Side-chain substitutions in a minibinder against BtsR

The surface that the binder covers on BtsR, a transcriptional regulatory protein of Escherichia coli O6:H1, spans helices, a strand and adjoining loops, and mixes aromatic and aliphatic side chains with charged ones. The 64-residue binder meets it with two helices. All structures and changes in binding described here are computed, and none is confirmed by measurement.

Target sequence: MIKVLIVDDEPLARENLRVFLQEQSDIEIVGECSNAVEGIGAVHKLRPDVLFLDIQMPRISGLEMVGMLDPEHRPYIVFLTAFDEYAIKAFEEHAFDYLLKPIDEARLEKTLARLRQERSKQDVSLLPENQQALKFIPCTGHSRIYLLQMKDVAFVSSRMSGVYVTSHEGKEGFTELTLRTLESRTPLLRCHRQYLVNLAHLQEIRLEDNGQAELILRNGLTVPVSRRYLKSLKEAIGL

Starting binder, which serves as the first lead: HPFDGLSVEELREIFSALRDRFYEVLDKALDARNSGSPEEEAYKAELEEILELMEEVQRAIEAQ

This is the structural model for those sequences.
């Protein structure tokens, strides 16, 4: 069940969205709020998975509300926006998706399809761990330790010298965590004896005649898939 | 004014086409963001242009 919170100061806008979402068997509307103050409290209390958030609300805008949320427990945000200058400002906030008002049902269906896909990827790796999920990977550089957010991880590789995490920008960092720990405590998927991949960055699977494959990531990097892991990889992406 | 002389029906068709294009470009912008592509900035500029046109069309519809 995907827990949804709706925050919009217009009752008809909330009703229209509610009617559509109630038709979805995998969605539970856990609350509705008419302003940002109620919304901030509801996010904390109800812990929704997804927040549908109107931008133009009196006193505290949806953009301001996002800045007041706990970043460690922030839901996926879908902004509801008019087609004016505030839509561009909303895009700068890096939300999950953006819906122009009045809401187009075909677009909303696509938003939900993307949301379901993202939750499936994360849930596949995390369900056995239930409370031990890592939000970041600690990496060591020259005279520093830094935390690489899971969304920025492209893949992990094991070498003779240790375990290395490669970001979506192509930068490598050494980690003291093992592939086994990362596999069990993160959404990363084992695709090779020596590799874990983040499916969120996957663009293409190139199949080879010998039963092996290559993953082409959105940043152009490639990751090998051994024959042993190809079946589970296909199942993880719905093949 | 680029929308002068168009019927409300013609204006609504243009608005619908602009909305479809907005979402097409939005998807490209989000893909570029998620991959760290520098193309995101070009897509953001295009989104802004589409929104301005949609606003102009809506005002033309409302003026009738």
């Amino acid at each position: 069940m995907i827990k949804v919170l709706i925050v919009d100061d217009e009752p008809l806008a909330r009703e229209n969205l509610r009617v559509f979402l109630q038709e979805q068997s995998d969605i539970e509307i856990v609350g509705e709020c008419s302003n940002a103050v109620e919304g901030i409290g509801a996010v904390h209390k109800l812990r929704p998975d997804v927040l549908f958030l109107d931008i133009q609300m009196p006193r505290i805008s949806g953009l301001e509300m996002v800045g007041m949320l706990d970043p460690e427990h922030r839901p996926y945000i879908v902004f509801l926006t008019a087609f004016d200058e505030y839509a561009i400002k909303a895009f700068e906030e890096h939300a999950f998706d953006y819906l122009l008002k009045p809401i187009d049902e075909a677009r909303l269906e696509k938003t939900l399809a993307r949301l379901r896909q993202e939750r499936s990827k994360q849930d596949v790796s995390l369900l056995p761990e239930n409370q031990q999920a890592l939000k970041f990977i600690p990496c060591t550089g020259h005279s520093r330790i830094y935390l690489l957010q899971m969304k920025d991880v492209a893949f992990v590789s094991s070498r003779m010298s240790g375990v290395y995490v490669t970001s979506h920008e192509g930068k490598e960092g050494f980690t003291e965590l093992t592939l086994r720990t990362l596999e069990s405590r993160t959404p990363l998927l084992r695709c090779h004896r020596q590799y874990l991949v983040n499916l969120a960055h996957l663009q293409e699977i190139r199949l080879e005649d010998n039963g092996q494959a290559e993953l082409i990531l959105r940043n152009g990097l490639t990751v090998p898939v051994s024959r042993r892991y190809l079946k589970s990889l296909k199942e993880a992406i719905g093949l | 004014h680029p929308f002068d002389g168009l019927s409300v029906e013609e204006l609504r068709e243009i608005f619908s086409a602009l909305r479809d294009r907005f979402y097409e470009v939005l998807d490209k912008a989000l893909d570029a963001r998620n991959s760290g592509s520098p193309e995101e900035e070009a897509y953001k500029a295009e989104l802004e242009e589409i929104l301005e046109l949609m606003e102009e069309v809506q005002r033309a519809i409302e003026a009738q």

After p.Leu30Met, the binder is predicted to bind more tightly. Leucine at this first-helix position touches target Tyr98, whereas the longer, more flexible methionine also reaches Phe91, plausibly filling the space between the rings. Elsewhere, binder Arg19 gains a salt bridge to target Asp104, and target Phe91 gains contact with binder Glu40 while losing binder Leu47. This design becomes the current lead.

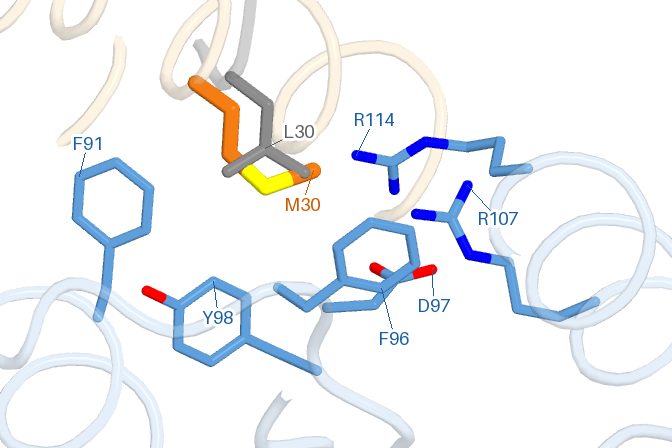
The p.Leu30Met site, with the old side chain gray, the new one orange and target residues, including Phe91 and Tyr98, blue. Dashes in these pictures mark polar contacts in a single prediction; a bond that most other predictions lack is treated as absent in the text.

The p.Leu47Met + p.Glu55Gln change seems to help predicted binding. In the second helix, Met47 keeps leucine's contact with target Ile88 and adds Phe91. Gln55 lies against target Phe83 and Asp84 as glutamate does, but without a negative charge beside the aspartate. Either effect could contribute, and both substitutions are carried forward.

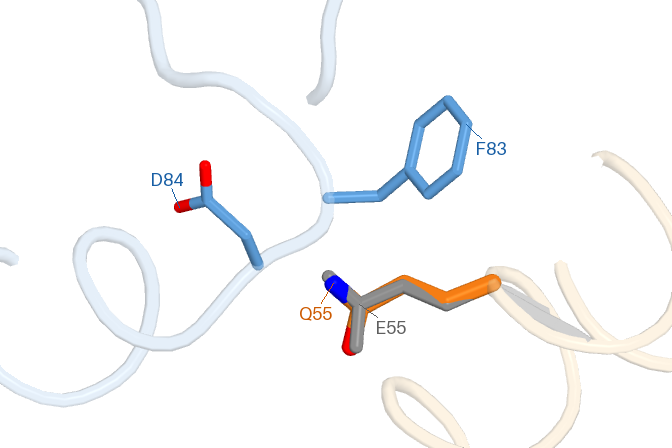
The p.Glu55Gln site beside target Phe83 and Asp84, with the old binder overlaid on the new pose.

The binder bearing p.Phe22Tyr + p.Ser35Asp is expected to engage the target more tightly than the current lead does. Either ring at position 22 rests on target Leu100, and neither residue at 35 makes a lasting contact. Binder Gln55 gains a hydrogen bond to the backbone of target Phe83, but the substituted sites themselves offer no clear explanation. Both substitutions are kept.

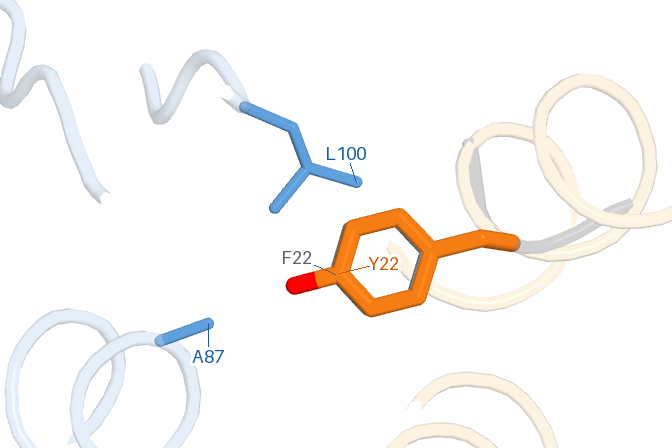
The p.Phe22Tyr site with target Ala87 and Leu100.

Once p.Phe15Leu is made, the binder is predicted to grip more loosely than the current lead. Phenylalanine in the first helix lies against target Phe83, which the smaller leucine only grazes, suggesting that the ring's reach matters. Binder Arg19 also trades its salt bridge with target Asp104 for hydrogen bonds to the target backbone. The lead retains Phe15.

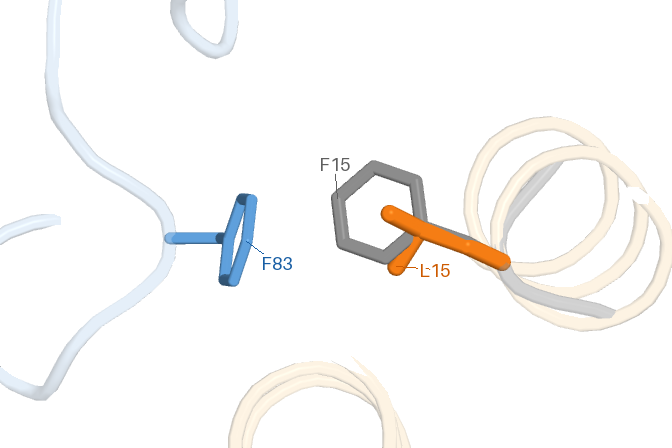
The p.Phe15Leu site with target Phe83, the old binder overlaid on the new pose.

The computed verdict on p.Met30Trp + p.Arg33Trp is much weaker binding. In the lead, Met30 contacts target Phe91 and Tyr98, while binder Arg33 lies against target Phe91 and His94 and hydrogen-bonds to Tyr98 and the Phe91 backbone. The new design cannot be placed reliably, so its contacts are unknown. Two bulky indoles may crowd the site and forfeit arginine's hydrogen bonds. Neither is adopted.

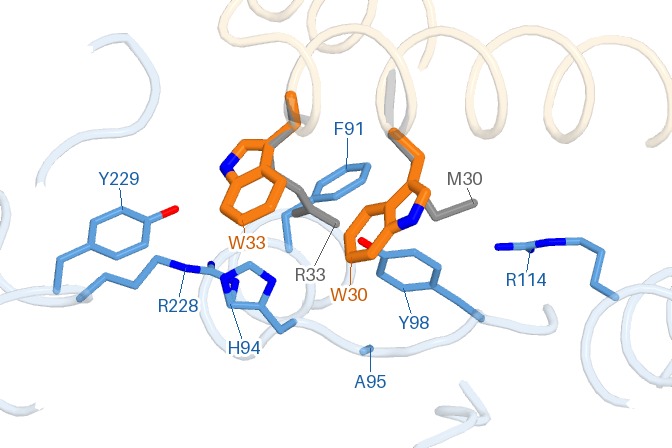
The p.Met30Trp + p.Arg33Trp sites with target Phe91, His94 and Tyr98, the old binder overlaid on the new pose.

After p.Gly5Asn + p.Met47Leu + p.Gln55Lys, the modelled binder likely binds more loosely. Loop position 5 stays off the target. Leu47 loses target Phe91 and scarcely reaches Ile88, while binder Lys55 remains against target Phe83 and Asp84 but lacks glutamine's backbone hydrogen bond. New contacts with target His142 and Arg144 apparently do not compensate, and the lead stands.

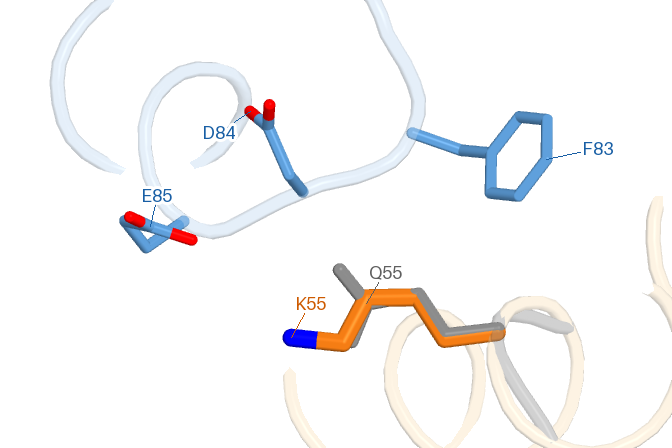
The p.Gln55Lys site with target Phe83, Asp84 and Glu85, the old binder overlaid on the new pose.

The p.Gly5Asp change seems to do little to predicted binding, as suits a loop position where neither residue holds a target contact. Elsewhere, binder Gly36 gains backbone hydrogen bonds to target Ser143 and Arg144, and binder Asp27 approaches the like-charged target Asp97, with no evident net effect. Glycine stays.

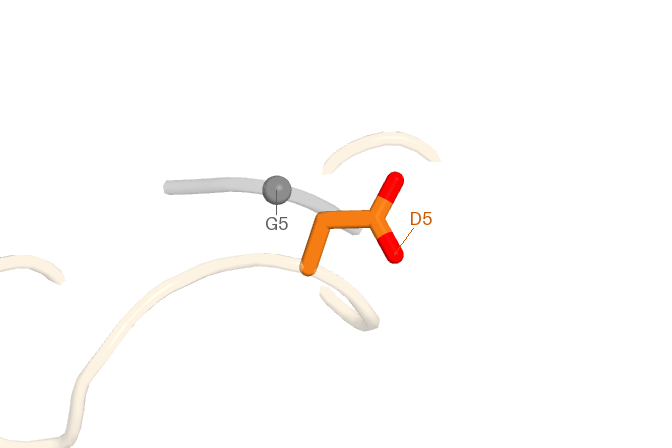
The p.Gly5Asp site, with no target residue near enough to draw.

The binder bearing p.His1Ser + p.Ile14Thr + p.Glu48Ala is predicted to engage the target more tightly than the current lead does. Positions 1 and 14 have no persistent target contact before or after. Position 48 touches target Ile88 in both designs, and a small, nonpolar, helix-favoring alanine may suit that neighbor better than a carboxylate, although its contribution is not isolated. All three substitutions enter the lead.

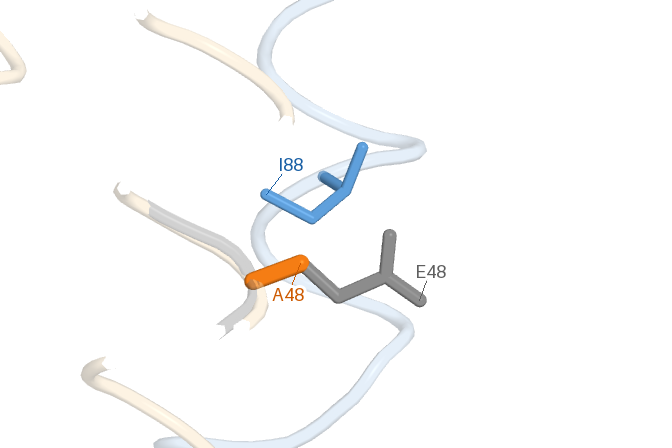
The p.Glu48Ala site with target Ile88.

Once p.Asp27Lys + p.Arg33Leu + p.Gln58Met is introduced, the expected grip is far looser. In the lead, Asp27 forms salt bridges with target Arg107 and Lys110, binder Arg33 hydrogen-bonds to target Phe91 and Tyr98, and binder Gln58 touches target Phe83. No trustworthy arrangement emerges for the new complex. Lysine facing positive charges and a leucine side chain unable to hydrogen-bond are both plausible causes, and the design is set aside.

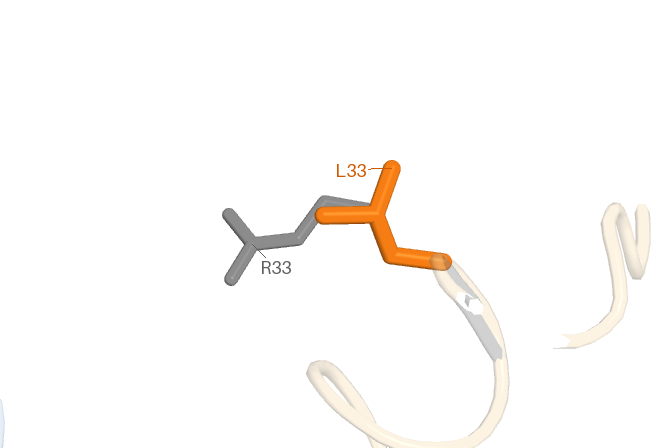
The p.Arg33Leu site, with the old binder overlaid on the new pose and no target residue near enough to draw.

For p.Tyr23Asp + p.Gln58Asp, the predicted verdict is weaker binding. Binder Tyr23 rests against target Leu100 and Arg107 and hydrogen-bonds to the Leu100 backbone. Aspartate keeps only the Arg107 contact and brings its charge close to target Asp104, whose salt bridge with binder Arg19 disappears. Position 58 still touches target Phe83, so position 23 seems the likelier cause. The lead is unchanged.

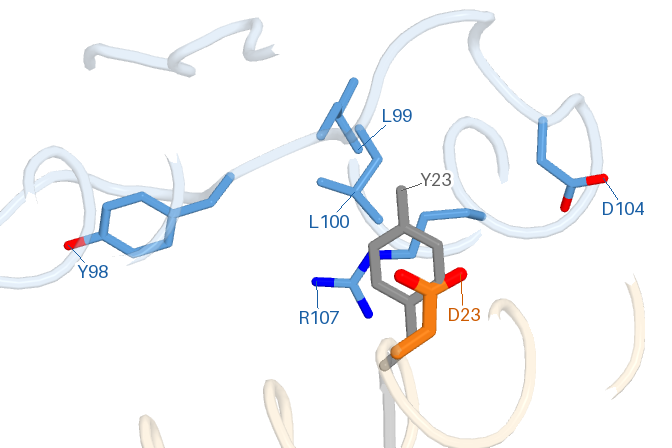
The p.Tyr23Asp site with target Leu100, Asp104 and Arg107.

After p.Met47Leu alone, the binder is predicted to bind more loosely. Leucine preserves the contact with target Ile88 but misses Phe91, which also loses its contact with binder Glu40. This reversal isolates position 47 and suggests that methionine's longer, unbranched chain helps by spanning both target residues. Met47 is retained.

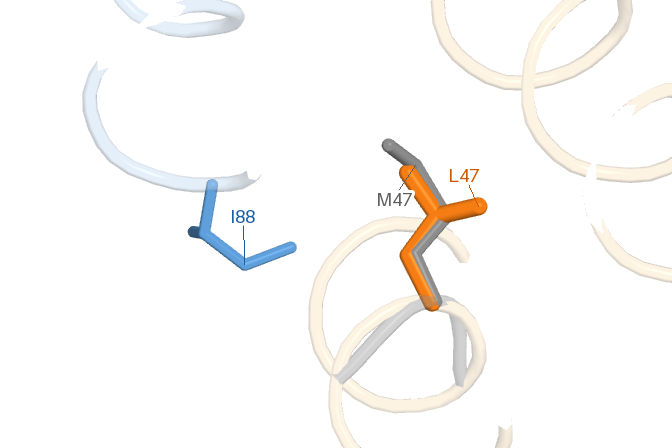
The p.Met47Leu site with target Ile88, the old binder overlaid on the new pose.

The p.Tyr22Phe + p.Asp35Ser change seems to hurt computed binding. Phe22 still lies on target Leu100, and binder Ser35 gains backbone hydrogen bonds with target Ser143 and Arg144, yet binder Gln55 loses its bond to target Phe83. The result agrees with the earlier gain from Tyr22 and Asp35 without revealing which matters, and the lead keeps both.

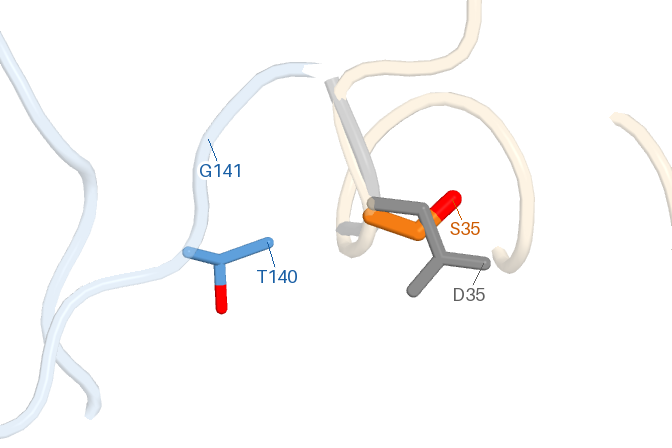
The p.Asp35Ser site with target Thr140 and Gly141, the old binder overlaid on the new pose.

The binder bearing p.Tyr22Val + p.Tyr23Glu is expected to engage the target far less tightly than the current lead does. Both tyrosines cover target Leu100, whereas valine hardly reaches it and glutamate gives up both that packing and the backbone hydrogen bond. A new salt bridge from Glu23 to target Arg107 appears a poor exchange for the two rings, which stay in the lead.

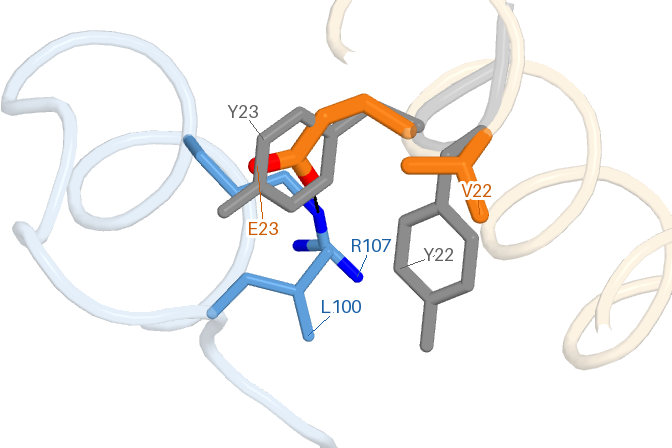
The p.Tyr22Val + p.Tyr23Glu sites with target Leu100 and Arg107, the old binder overlaid on the new pose.

Once p.Ala48Ser + p.Gln55Leu is made, the modelled grip is much looser. Serine still touches target Ile88 but sets a hydroxyl beside a nonpolar side chain. Leucine remains against target Phe83 while losing the backbone hydrogen bond and the Asp84 contact. Mismatched polarity at either site could be responsible, and neither substitution is kept.

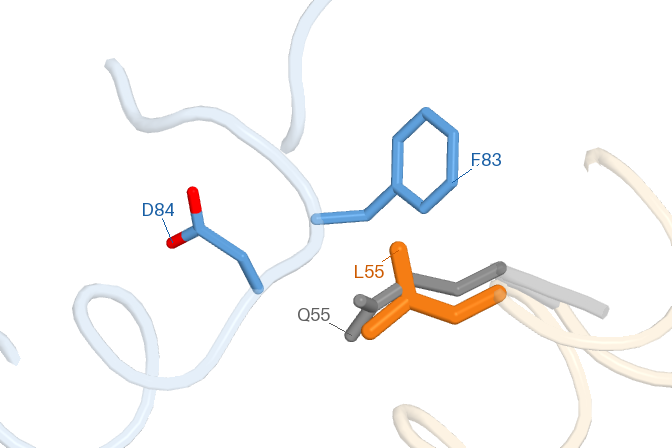
The p.Gln55Leu site with target Phe83 and Asp84.

The verdict on p.Glu40Met + p.Lys44Tyr + p.Gln55Lys, all in the second helix, is a large fall in predicted binding. Met40 touches target Phe91 as glutamate does. Tyr44 gains packing and hydrogen bonds at target Ile88 and Glu92 but sacrifices lysine's salt bridge to Glu92. Binder Lys55 lacks the bond to the target Phe83 backbone, and binder Met47 loses target Phe91. These losses may outweigh the additions, and the lead stands.

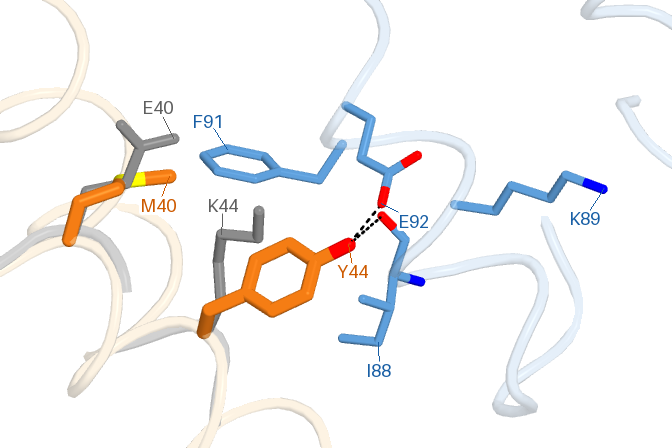
The p.Glu40Met + p.Lys44Tyr sites with target Ile88, Lys89, Phe91 and Glu92.

After p.Tyr22Phe + p.Met30Phe, the binder is predicted to bind far more loosely. Position 22 still contacts target Leu100, and position 30 still contacts target Phe91 and Tyr98. However, binder Arg33 loses its hydrogen bond to target Tyr98, as binder Gln55 does to target Phe83. A rigid ring at 30 may disturb its neighbors, though its effect cannot be separated from that of the lost hydroxyl at 22. The design is not adopted.

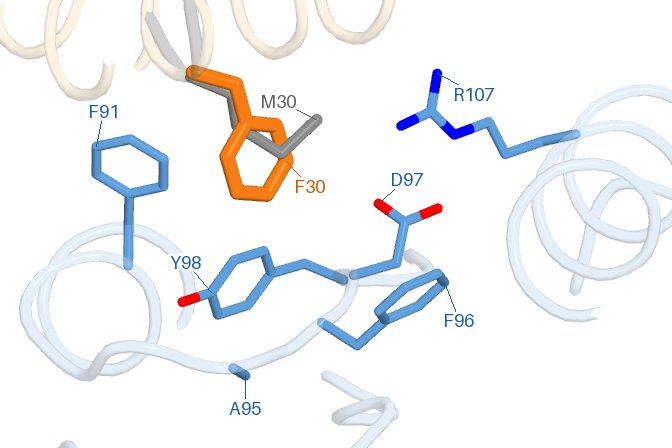
The p.Met30Phe site with target residues including Phe91 and Tyr98, the old binder overlaid on the new pose.

The best design overall carries p.His1Ser + p.Ile14Thr + p.Phe22Tyr + p.Leu30Met + p.Ser35Asp + p.Leu47Met + p.Glu48Ala + p.Glu55Gln. Its interface is modelled with confidence, and its predicted binding is far better than that of the starting binder.

Final sequence: SPFDGLSVEELRETFSALRDRYYEVLDKAMDARNDGSPEEEAYKAEMAEILELMQEVQRAIEAQ

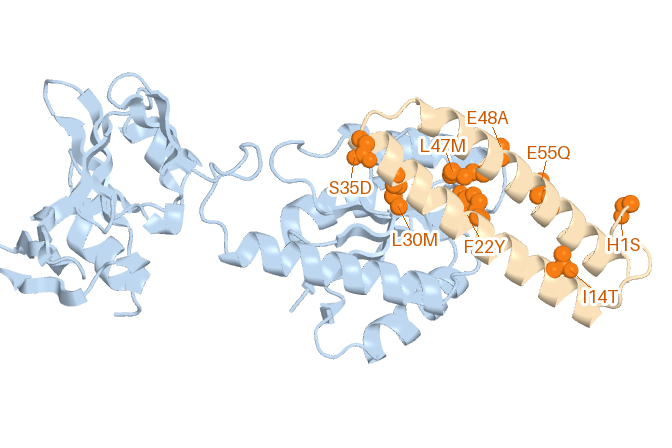
The final complex, with the target pale blue, the binder pale orange and side chains that differ from the start as orange spheres.

The predictions favor a binder that covers the nonpolar residues of BtsR with side chains of suitable reach: methionines at 30 and 47 against target Phe91, phenylalanine at 15 against target Phe83, and tyrosines at 22 and 23 over target Leu100. Binder Leu26, Leu51 and Met54 complete this core but are untested. Around it, the favored design pairs binder Arg19, Asp27 and Lys44 with opposite charges, uses Arg33 and Gln55 for hydrogen bonds to the target backbone, and sets Ala48 beside target Ile88.

Of these preferences, only those at 15, 30 and 47 rest on single substitutions. With that caution, the predictions argue against leucine at those three positions, bulky rings at 30, acidic residues at 23, a positive charge at 27, and replacements at 33, 44 or 55 that surrender a salt bridge or hydrogen bond, even when other contacts appear.